User: The target is a PhnB-like domain-containing protein from the Telluria group, possibly just one domain of it.

Target sequence: MQAIPTIYFPGLCAEALSFYRDILHAEVLFQLTAVPDGPPQYLQPGSPGMILRAGLRVGSTTLYLSGAEHAGDLAFRGFSVSLQLASADEAGRVLQALGEGGNIRVPLRATTLAEHYGVVIDRFGLHWTIEAGGTYARAA

Starting minibinder: MSEKDKKKFEEAVAFLKESYAELFRKNIEQVKMKEDDDAVYLTLPANIKDPNGEYPGLFLVVPKSN

Computed backbone of the complex, before any changes:
């Protein structure tokens, strides 16, 4: 049994997928698209269409992204995606990059849980928690 | 195709078959598969007639690993 979160971006899933793939250096595992224009045009790489599901490998975890309209508007409430990064430099880079067109709520700072901790709401309204350097580094 | 890429493709196809099982089964001969240096592709044409109505075309892309 495996739990994989699905994140919905109605009308914006292709943009979101490209944005996260590039920022997180994530691997696209697959992309399933609904293509109303017919087979010949969508056999070419990069053909546009509504993404029904895309699999995105972020480090050791998998996320699903979907453009399905049944999810309603872009209103991400009550959750964030936590990223645990190997270095302060990578944490800084990712926080700033996710913040493009969004809002950095907590600039990187030390906390009891992580030497480098930050919070950003990206351009799609998704909340990210950025962590590097575990609490052991602060306790020393 | 590497074993890692083959497993990724099989998992993606399994999802497709689970979600669209009857459509896929009824139209297996219309399914096309293509492979290039970058990815494996699977297509199901648009407007396949079904008792439940017309369906959009489906396009699955499974990028190859480095």
């Amino acid at each position: 049994m495996q739990a994989i979160p699905t994140i919905y971006f109605p009308g914006l899933c292709a943009e979101a997928l490209s944005f996260y793939r590039d920022i997180l250096h994530a691997e696209v595992l697959f992309q399933l698209t609904a293509v109303p224009d017919g087979p010949p045009q969508y056999l070419q790489p990069g053909s546009p269409g509504m993404i029904l599901r895309a699999g995105l490998r972020v480090g050791s975890t998998t996320l699903y992204l979907s453009g399905a309209e049944h999810a309603g508007d872009l209103a991400f409430r009550g959750f964030s995606v936590s990223l645990q990064l190997a270095s302060a430099d990578e944490a800084g880079r990712v926080l700033q990059a996710l913040g493009e067109g969004g809002n950095i709520r907590v600039p990187l700072r030390a906390t009891t849980l992580a030497e480098h901790y930050g919070v950003v709401i990206d351009r799609f309204g998704l909340h990210w928690t950025i962590e590097a350097g575990g609490t052991y580094a602060r306790a020393a | 195709m590497s074993e890692k890429d083959k497993k990724k493709f099989e998992e993606a196809v399994a999802f497709l078959k689970e979600s669209y099982a009857e459509l896929f089964r009824k139209n297996i001969e219309q399914v096309k598969m293509k492979e290039d240096d970058d990815a494996v592709y699977l297509t199901l044409p648009a407007n396949i007639k079904d008792p439940n109505g017309e369906y959009p075309g489906l396009f699955l892309v499974v990028p190859k690993s480095n």

Where does the binder sit?

Expert: Along the target's strand from Glu27 to Ala34, the loop after it, and nearby Leu52 and Arg53. The binder's third strand pairs with that strand through backbone hydrogen bonds, while its helices cover target Leu29, Phe30 and Leu32. All structures and binding changes here are computed, with no measurement to confirm them.

User: On the binder, is phenylalanine in place of Pro45, with tryptophan in place of Val62, an upgrade?

Expert: No, a large predicted downgrade. Binder Pro45 has no lasting target contact, and Val62 only grazes target Leu29 and Phe30. The mutant cannot be placed reliably, so contacts don't reveal the cause.

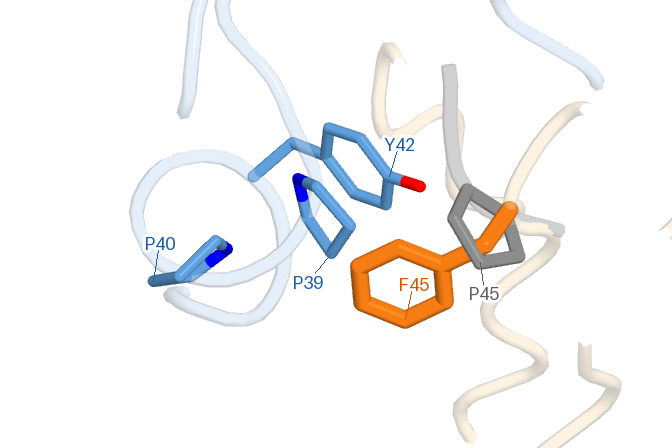
Phenylalanine in place of binder Pro45, overlaid on the earlier pose near target Pro39, Pro40 and Tyr42, with the old side chain gray, the new orange and the target blue. Each close-up shows one of several predicted models, with close polar atoms joined by dashes; only those that persist from model to model count as bonds in the text.

User: Does valine in place of Phe59 give the target a stronger partner?

Expert: Yes, a stronger one by prediction, and it becomes the baseline. This third-strand position keeps its backbone bond to target Thr33 and contact with Leu43, trading target Tyr42 for Val35. Binder Asp50 gains target Met50, and binder Tyr55 gains target Ala34 and Val35, while binder Pro56 leaves Ala34. A smaller, strand-favoring side chain may let the surfaces settle together.

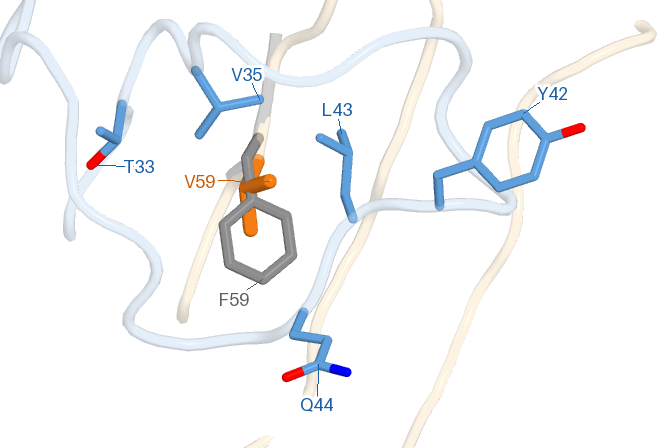
Valine in place of Phe59, beside target Thr33, Val35, Tyr42 and Leu43.

User: I'm thinking about prolines in place of Lys17 and Glu54. Worth it?

Expert: Probably, yes. A gain is predicted, and both join the baseline. Pro17 newly brushes target Arg53, while position 54 loses a faint touch on target Pro36. Binder Phe15, Phe24 and Pro56 gain target Leu29, Leu32 and Ala34, respectively. Phe15 leaves target Arg53, and binder Lys8 loses target Leu29 and its Glu27 salt bridge. Either proline may help by stiffening its loop.

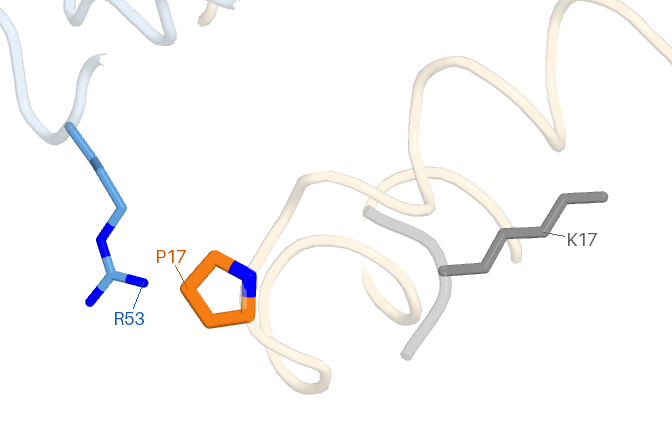
Proline in place of Lys17 near target Arg53, with the old binder overlaid on the new pose.

User: Is glycine in place of Leu44 an upgrade?

Expert: No, a predicted downgrade. Neither residue holds the target, though binder Tyr55 takes over from Pro56 at target Ala34 and reaches Val35 and Pro36. Leucine may support the binder's fold from its second strand.

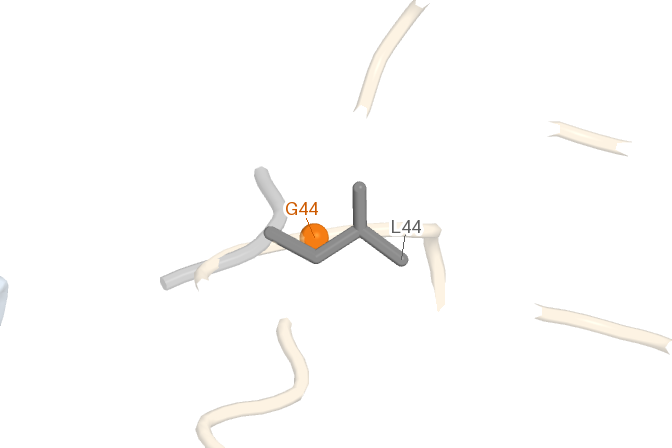
Glycine in place of Leu44, with no target residue close enough to draw.

User: Would arginine in place of Lys7, plus lysine in place of Gly57, make a stronger partner?

Expert: No, an equivalent one is predicted. Position 7, in the first helix, stays off the target. Loop residue Lys57 keeps the backbone bond to target Val35 and adds packing there, without evident benefit.

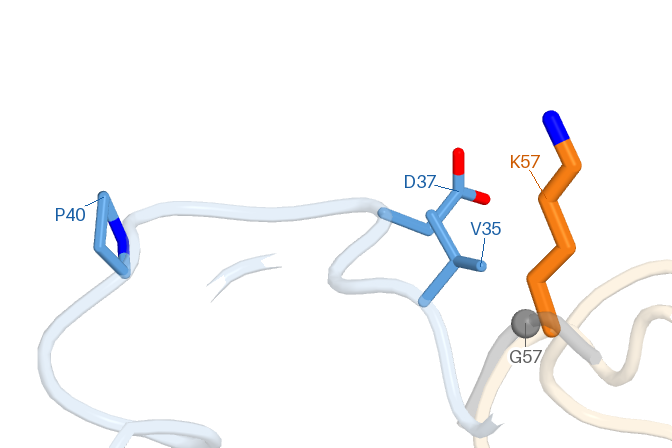
Lysine in place of Gly57, near target Val35, Asp37 and Pro40.

User: Is it worth putting leucine in place of Phe15 and serine in place of Leu60?

Expert: Probably not; binding is predicted to fall sharply. Phe15 covers target Leu29 and Phe30, and binder Leu60 covers target Phe30 and Leu32. The mutant has no dependable pose, plausibly because shrinking one and making the other polar strips that hydrophobic cover.

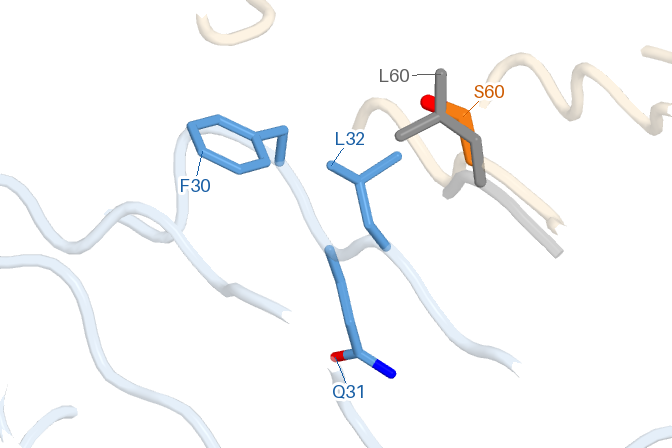
Serine in place of Leu60, beside target Phe30, Gln31 and Leu32.

User: Is leucine in place of Val40, with asparagine in place of Thr43, an upgrade?

Expert: No, more of a sidegrade in the predictions. Neither second-strand position steadily engages the target, before or after.

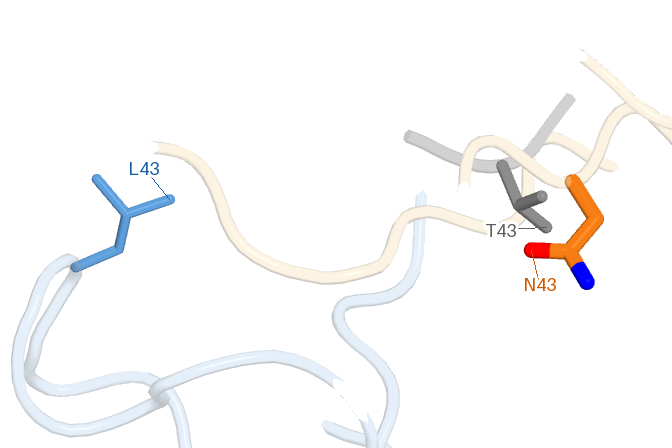
Asparagine in place of binder Thr43, near target Leu43.

User: Could you check whether leucine in place of Tyr41, with proline in place of Val62, makes a stronger partner?

Expert: A far weaker one is predicted. Tyr41 lightly touches target Pro45, as Val62 does target Leu29 and Phe30, and the mutant's placement is uncertain. Proline lacks an amide hydrogen and could distort the pairing strand, but its effect isn't isolated.

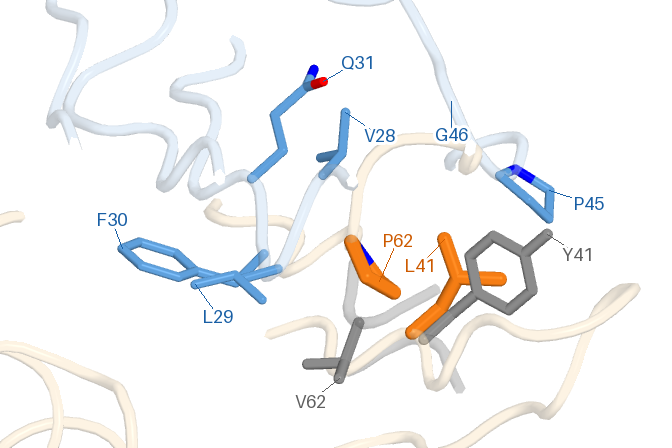
Leucine in place of Tyr41 and proline in place of Val62, overlaid on the earlier pose near target Leu29, Phe30 and Pro45.

User: How about glutamate in place of Lys34? Worth it?

Expert: Not for binding; no change is expected. The mutation reverses a charge on the first strand, where neither residue keeps contact with the target.

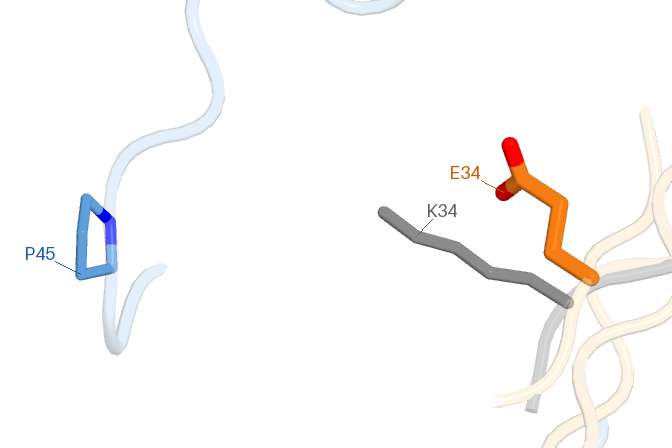
Glutamate in place of Lys34, near target Pro45.

User: Is that same mutation an upgrade alongside lysine in place of Gly57?

Expert: No, a predicted sidegrade. Glu34 stays out of the interface, and Lys57 again leans on target Val35 while keeping the backbone bond that glycine already makes.

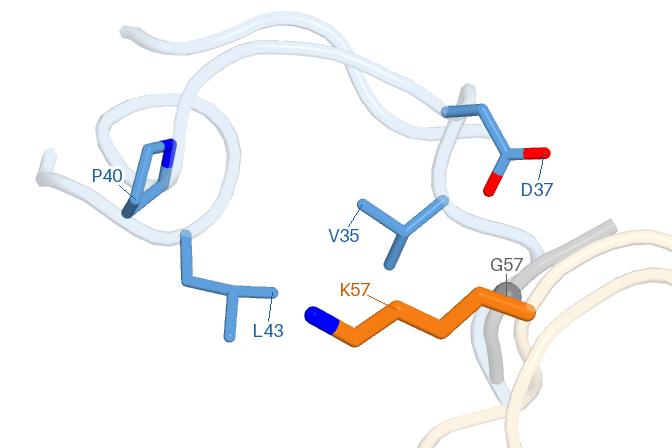
Lysine in place of Gly57, near target Val35, Asp37, Pro40 and Leu43.

User: Do leucine in place of Tyr20 and methionine in place of Leu44 make a stronger partner?

Expert: No, an equivalent one, as modelled. From the second helix, Tyr20 rests against target Leu32 and Leu52, whereas leucine only skims Leu32. Position 44 stays off the target, and the binder shifts. The contacts don't explain why the lost packing is tolerated.

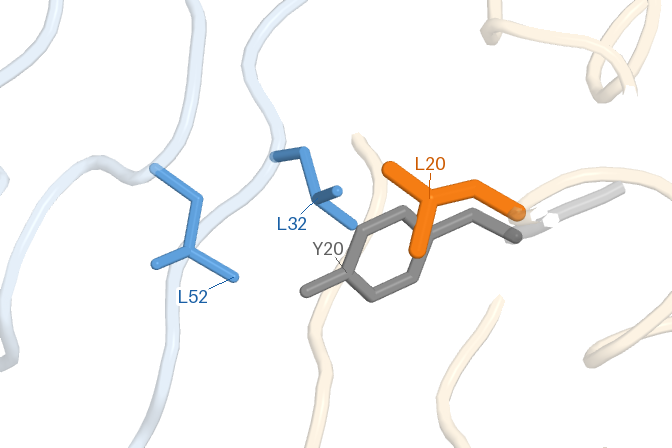
Leucine in place of Tyr20, beside target Leu32 and Leu52.

User: I'm considering leucine in place of Lys8 and tyrosine in place of Leu58. Worth it?

Expert: Not for binding, which is predicted to hold level. Position 8 has no steady contact either way. Tyr58 keeps target Ala34 and also reaches Leu32 and Leu52, but binder Pro56 loses Ala34, perhaps offsetting that.

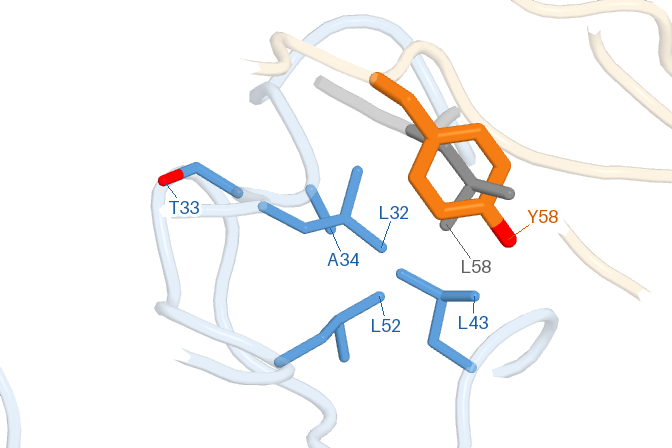
Tyrosine in place of Leu58, beside target Leu32, Ala34 and Leu52.

User: Is lysine in place of Gly57 an upgrade by itself?

Expert: No, a computed sidegrade. It keeps its backbone bond and lies against target Val35 and Pro40, and binder Val59 also gains Val35. Extra packing on this loop seems to add little.

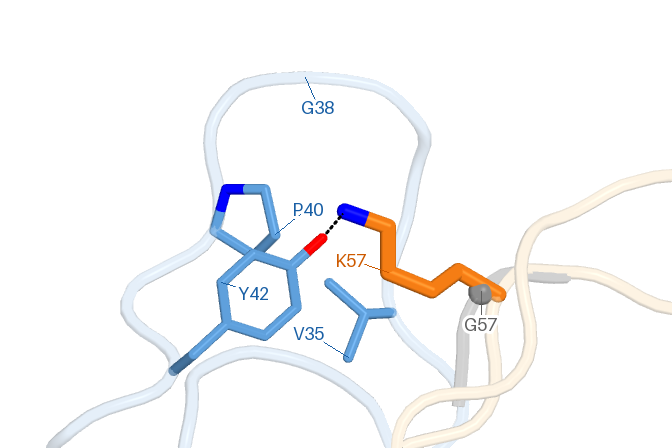
Lysine in place of Gly57, near target Val35, Gly38, Pro40 and Tyr42.

User: Would isoleucines in place of Leu44 and Leu60 make a stronger partner than the baseline?

Expert: No, a weaker one is predicted. Leu60 nestles against target Phe30 and Leu32, while Ile60 merely grazes target Gln31 and Leu32, and binder Phe24 loses Leu32. Branching nearer the backbone may fit poorly here, though Ile44, still off the target, could contribute.

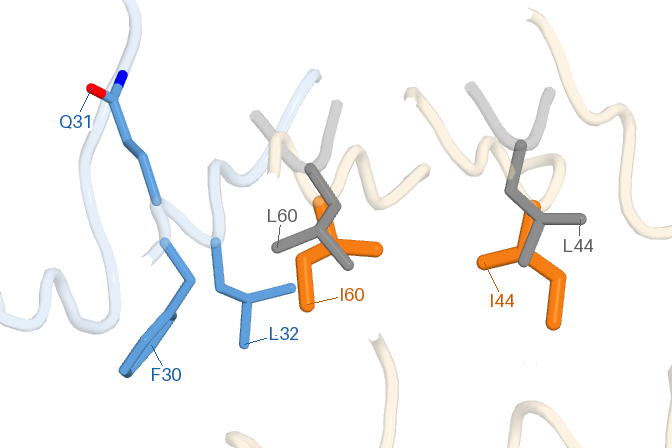
Isoleucines in place of Leu44 and Leu60, with target Phe30, Gln31 and Leu32.

User: Are glutamate in place of Lys32 and valine in place of Leu44 worth it?

Expert: Probably not; binding is predicted to fall. Neither binder strand position holds the target before or after, so contacts offer no explanation.

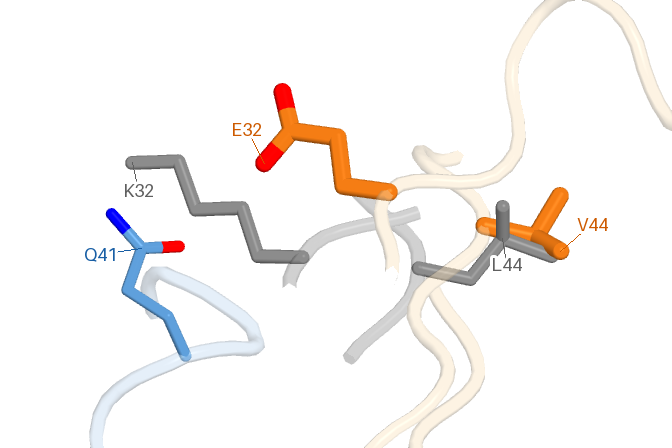
Glutamate in place of Lys32 and valine in place of Leu44, with target Gln41.

User: Is threonine in place of Val59, with methionine in place of Leu60, an upgrade?

Expert: No, a predicted downgrade. Thr59 keeps valine's contacts, adds packing on target Thr33 and Val35, and hydrogen-bonds to the backbone of target Gln41. Binder Met60 keeps target Phe30 but loses Leu32, which may outweigh those additions.

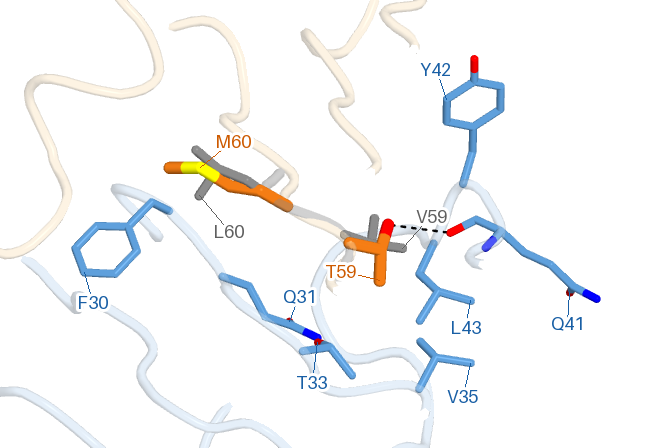
Threonine in place of Val59 and methionine in place of Leu60, near target Phe30, Thr33, Val35 and Gln41.

User: Do leucine in place of Phe24 and phenylalanine in place of Pro45 make the binder a stronger partner?

Expert: No, a much weaker one by prediction. Position 24 loses target Leu32, the pose moves, and binder Pro56 leaves target Ala34. Position 45 makes no steady contact either way, but losing proline could reshape its loop, so either mutation may be responsible.

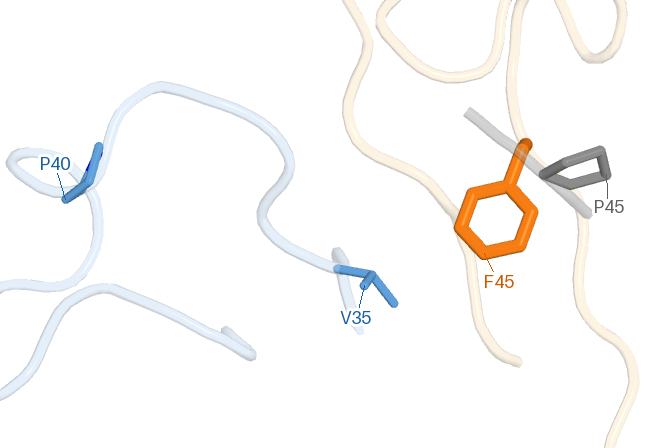
Phenylalanine in place of binder Pro45, near target Val35 and Pro40.

User: What about phenylalanine in place of Leu44 and alanine in place of Val62? Worth it?

Expert: Probably not; weaker binding is expected. Position 44 remains off the target, and Ala62 brushes target Leu29 but no longer Phe30. The binder shifts, its Pro17 gaining target Phe30 and Tyr64 as its Pro56 loses target Ala34. Altered packing within the binder may be the cause.

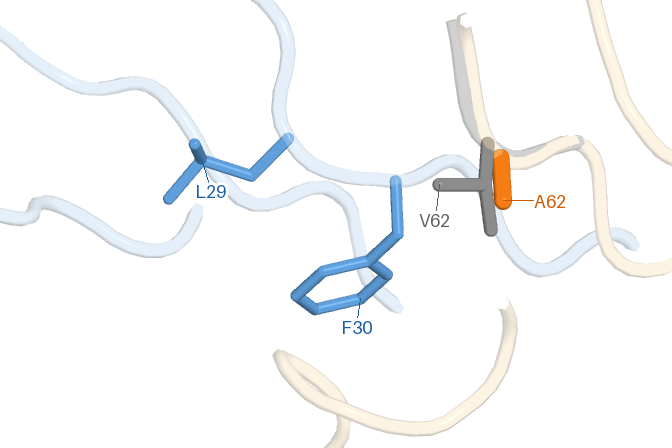
Alanine in place of Val62, beside target Leu29 and Phe30.

User: Is glutamine in place of Tyr20, with isoleucine in place of Leu60, an upgrade?

Expert: No, a large predicted downgrade. Position 20 loses target Leu52, position 60 loses target Phe30, and both now only skim target Leu32, which binder Phe24 also leaves. Loosening three contacts around one hydrophobic residue probably explains the drop.

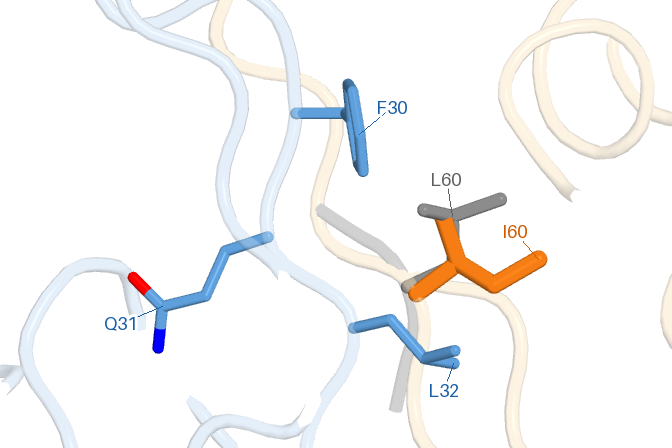
Isoleucine in place of Leu60, beside target Phe30, Gln31 and Leu32.

User: Which design comes out best?

Expert: The one with valine in place of Phe59 and prolines in place of Lys17 and Glu54, predicted to bind far better than the start.

Its sequence: MSEKDKKKFEEAVAFLPESYAELFRKNIEQVKMKEDDDAVYLTLPANIKDPNGPYPGLVLVVPKSN

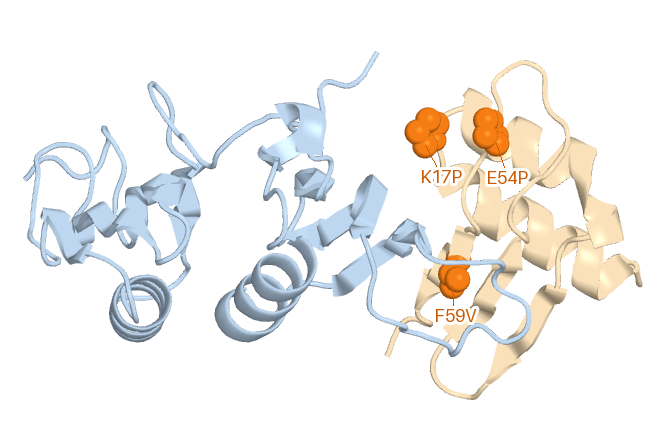
The final complex, with the target pale blue, the binder pale orange and the mutated side chains as orange spheres.

User: So what does this target want from a binder?

Expert: The predictions favor a paired strand with hydrophobic cover beside it. Binder Gly57, Val59 and Val61 make backbone bonds to target Val35, Thr33 and Gln31, respectively, with valine preferred over phenylalanine at 59. The binder's aromatic Phe15, Tyr20 and Phe24, with Leu16 and Leu60, cover target Leu29, Phe30, Leu32 and Leu52. At the edges, binder Pro56 and Leu58 meet target Ala34, and binder Pro63 meets target Val28.

They also favor keeping the binder's proline pair at 17 and 54, leucine at 60, and leucine or perhaps methionine at 44. Extra contacts from 57 or 58 bring no predicted gain. Avoid thinning the cover on target Phe30 and Leu32, especially with polar side chains, although leucine at 20 is tolerated. Be wary of replacing binder Pro45 or Val62 too: every such mutant is predicted to bind worse, though each carries a second mutation.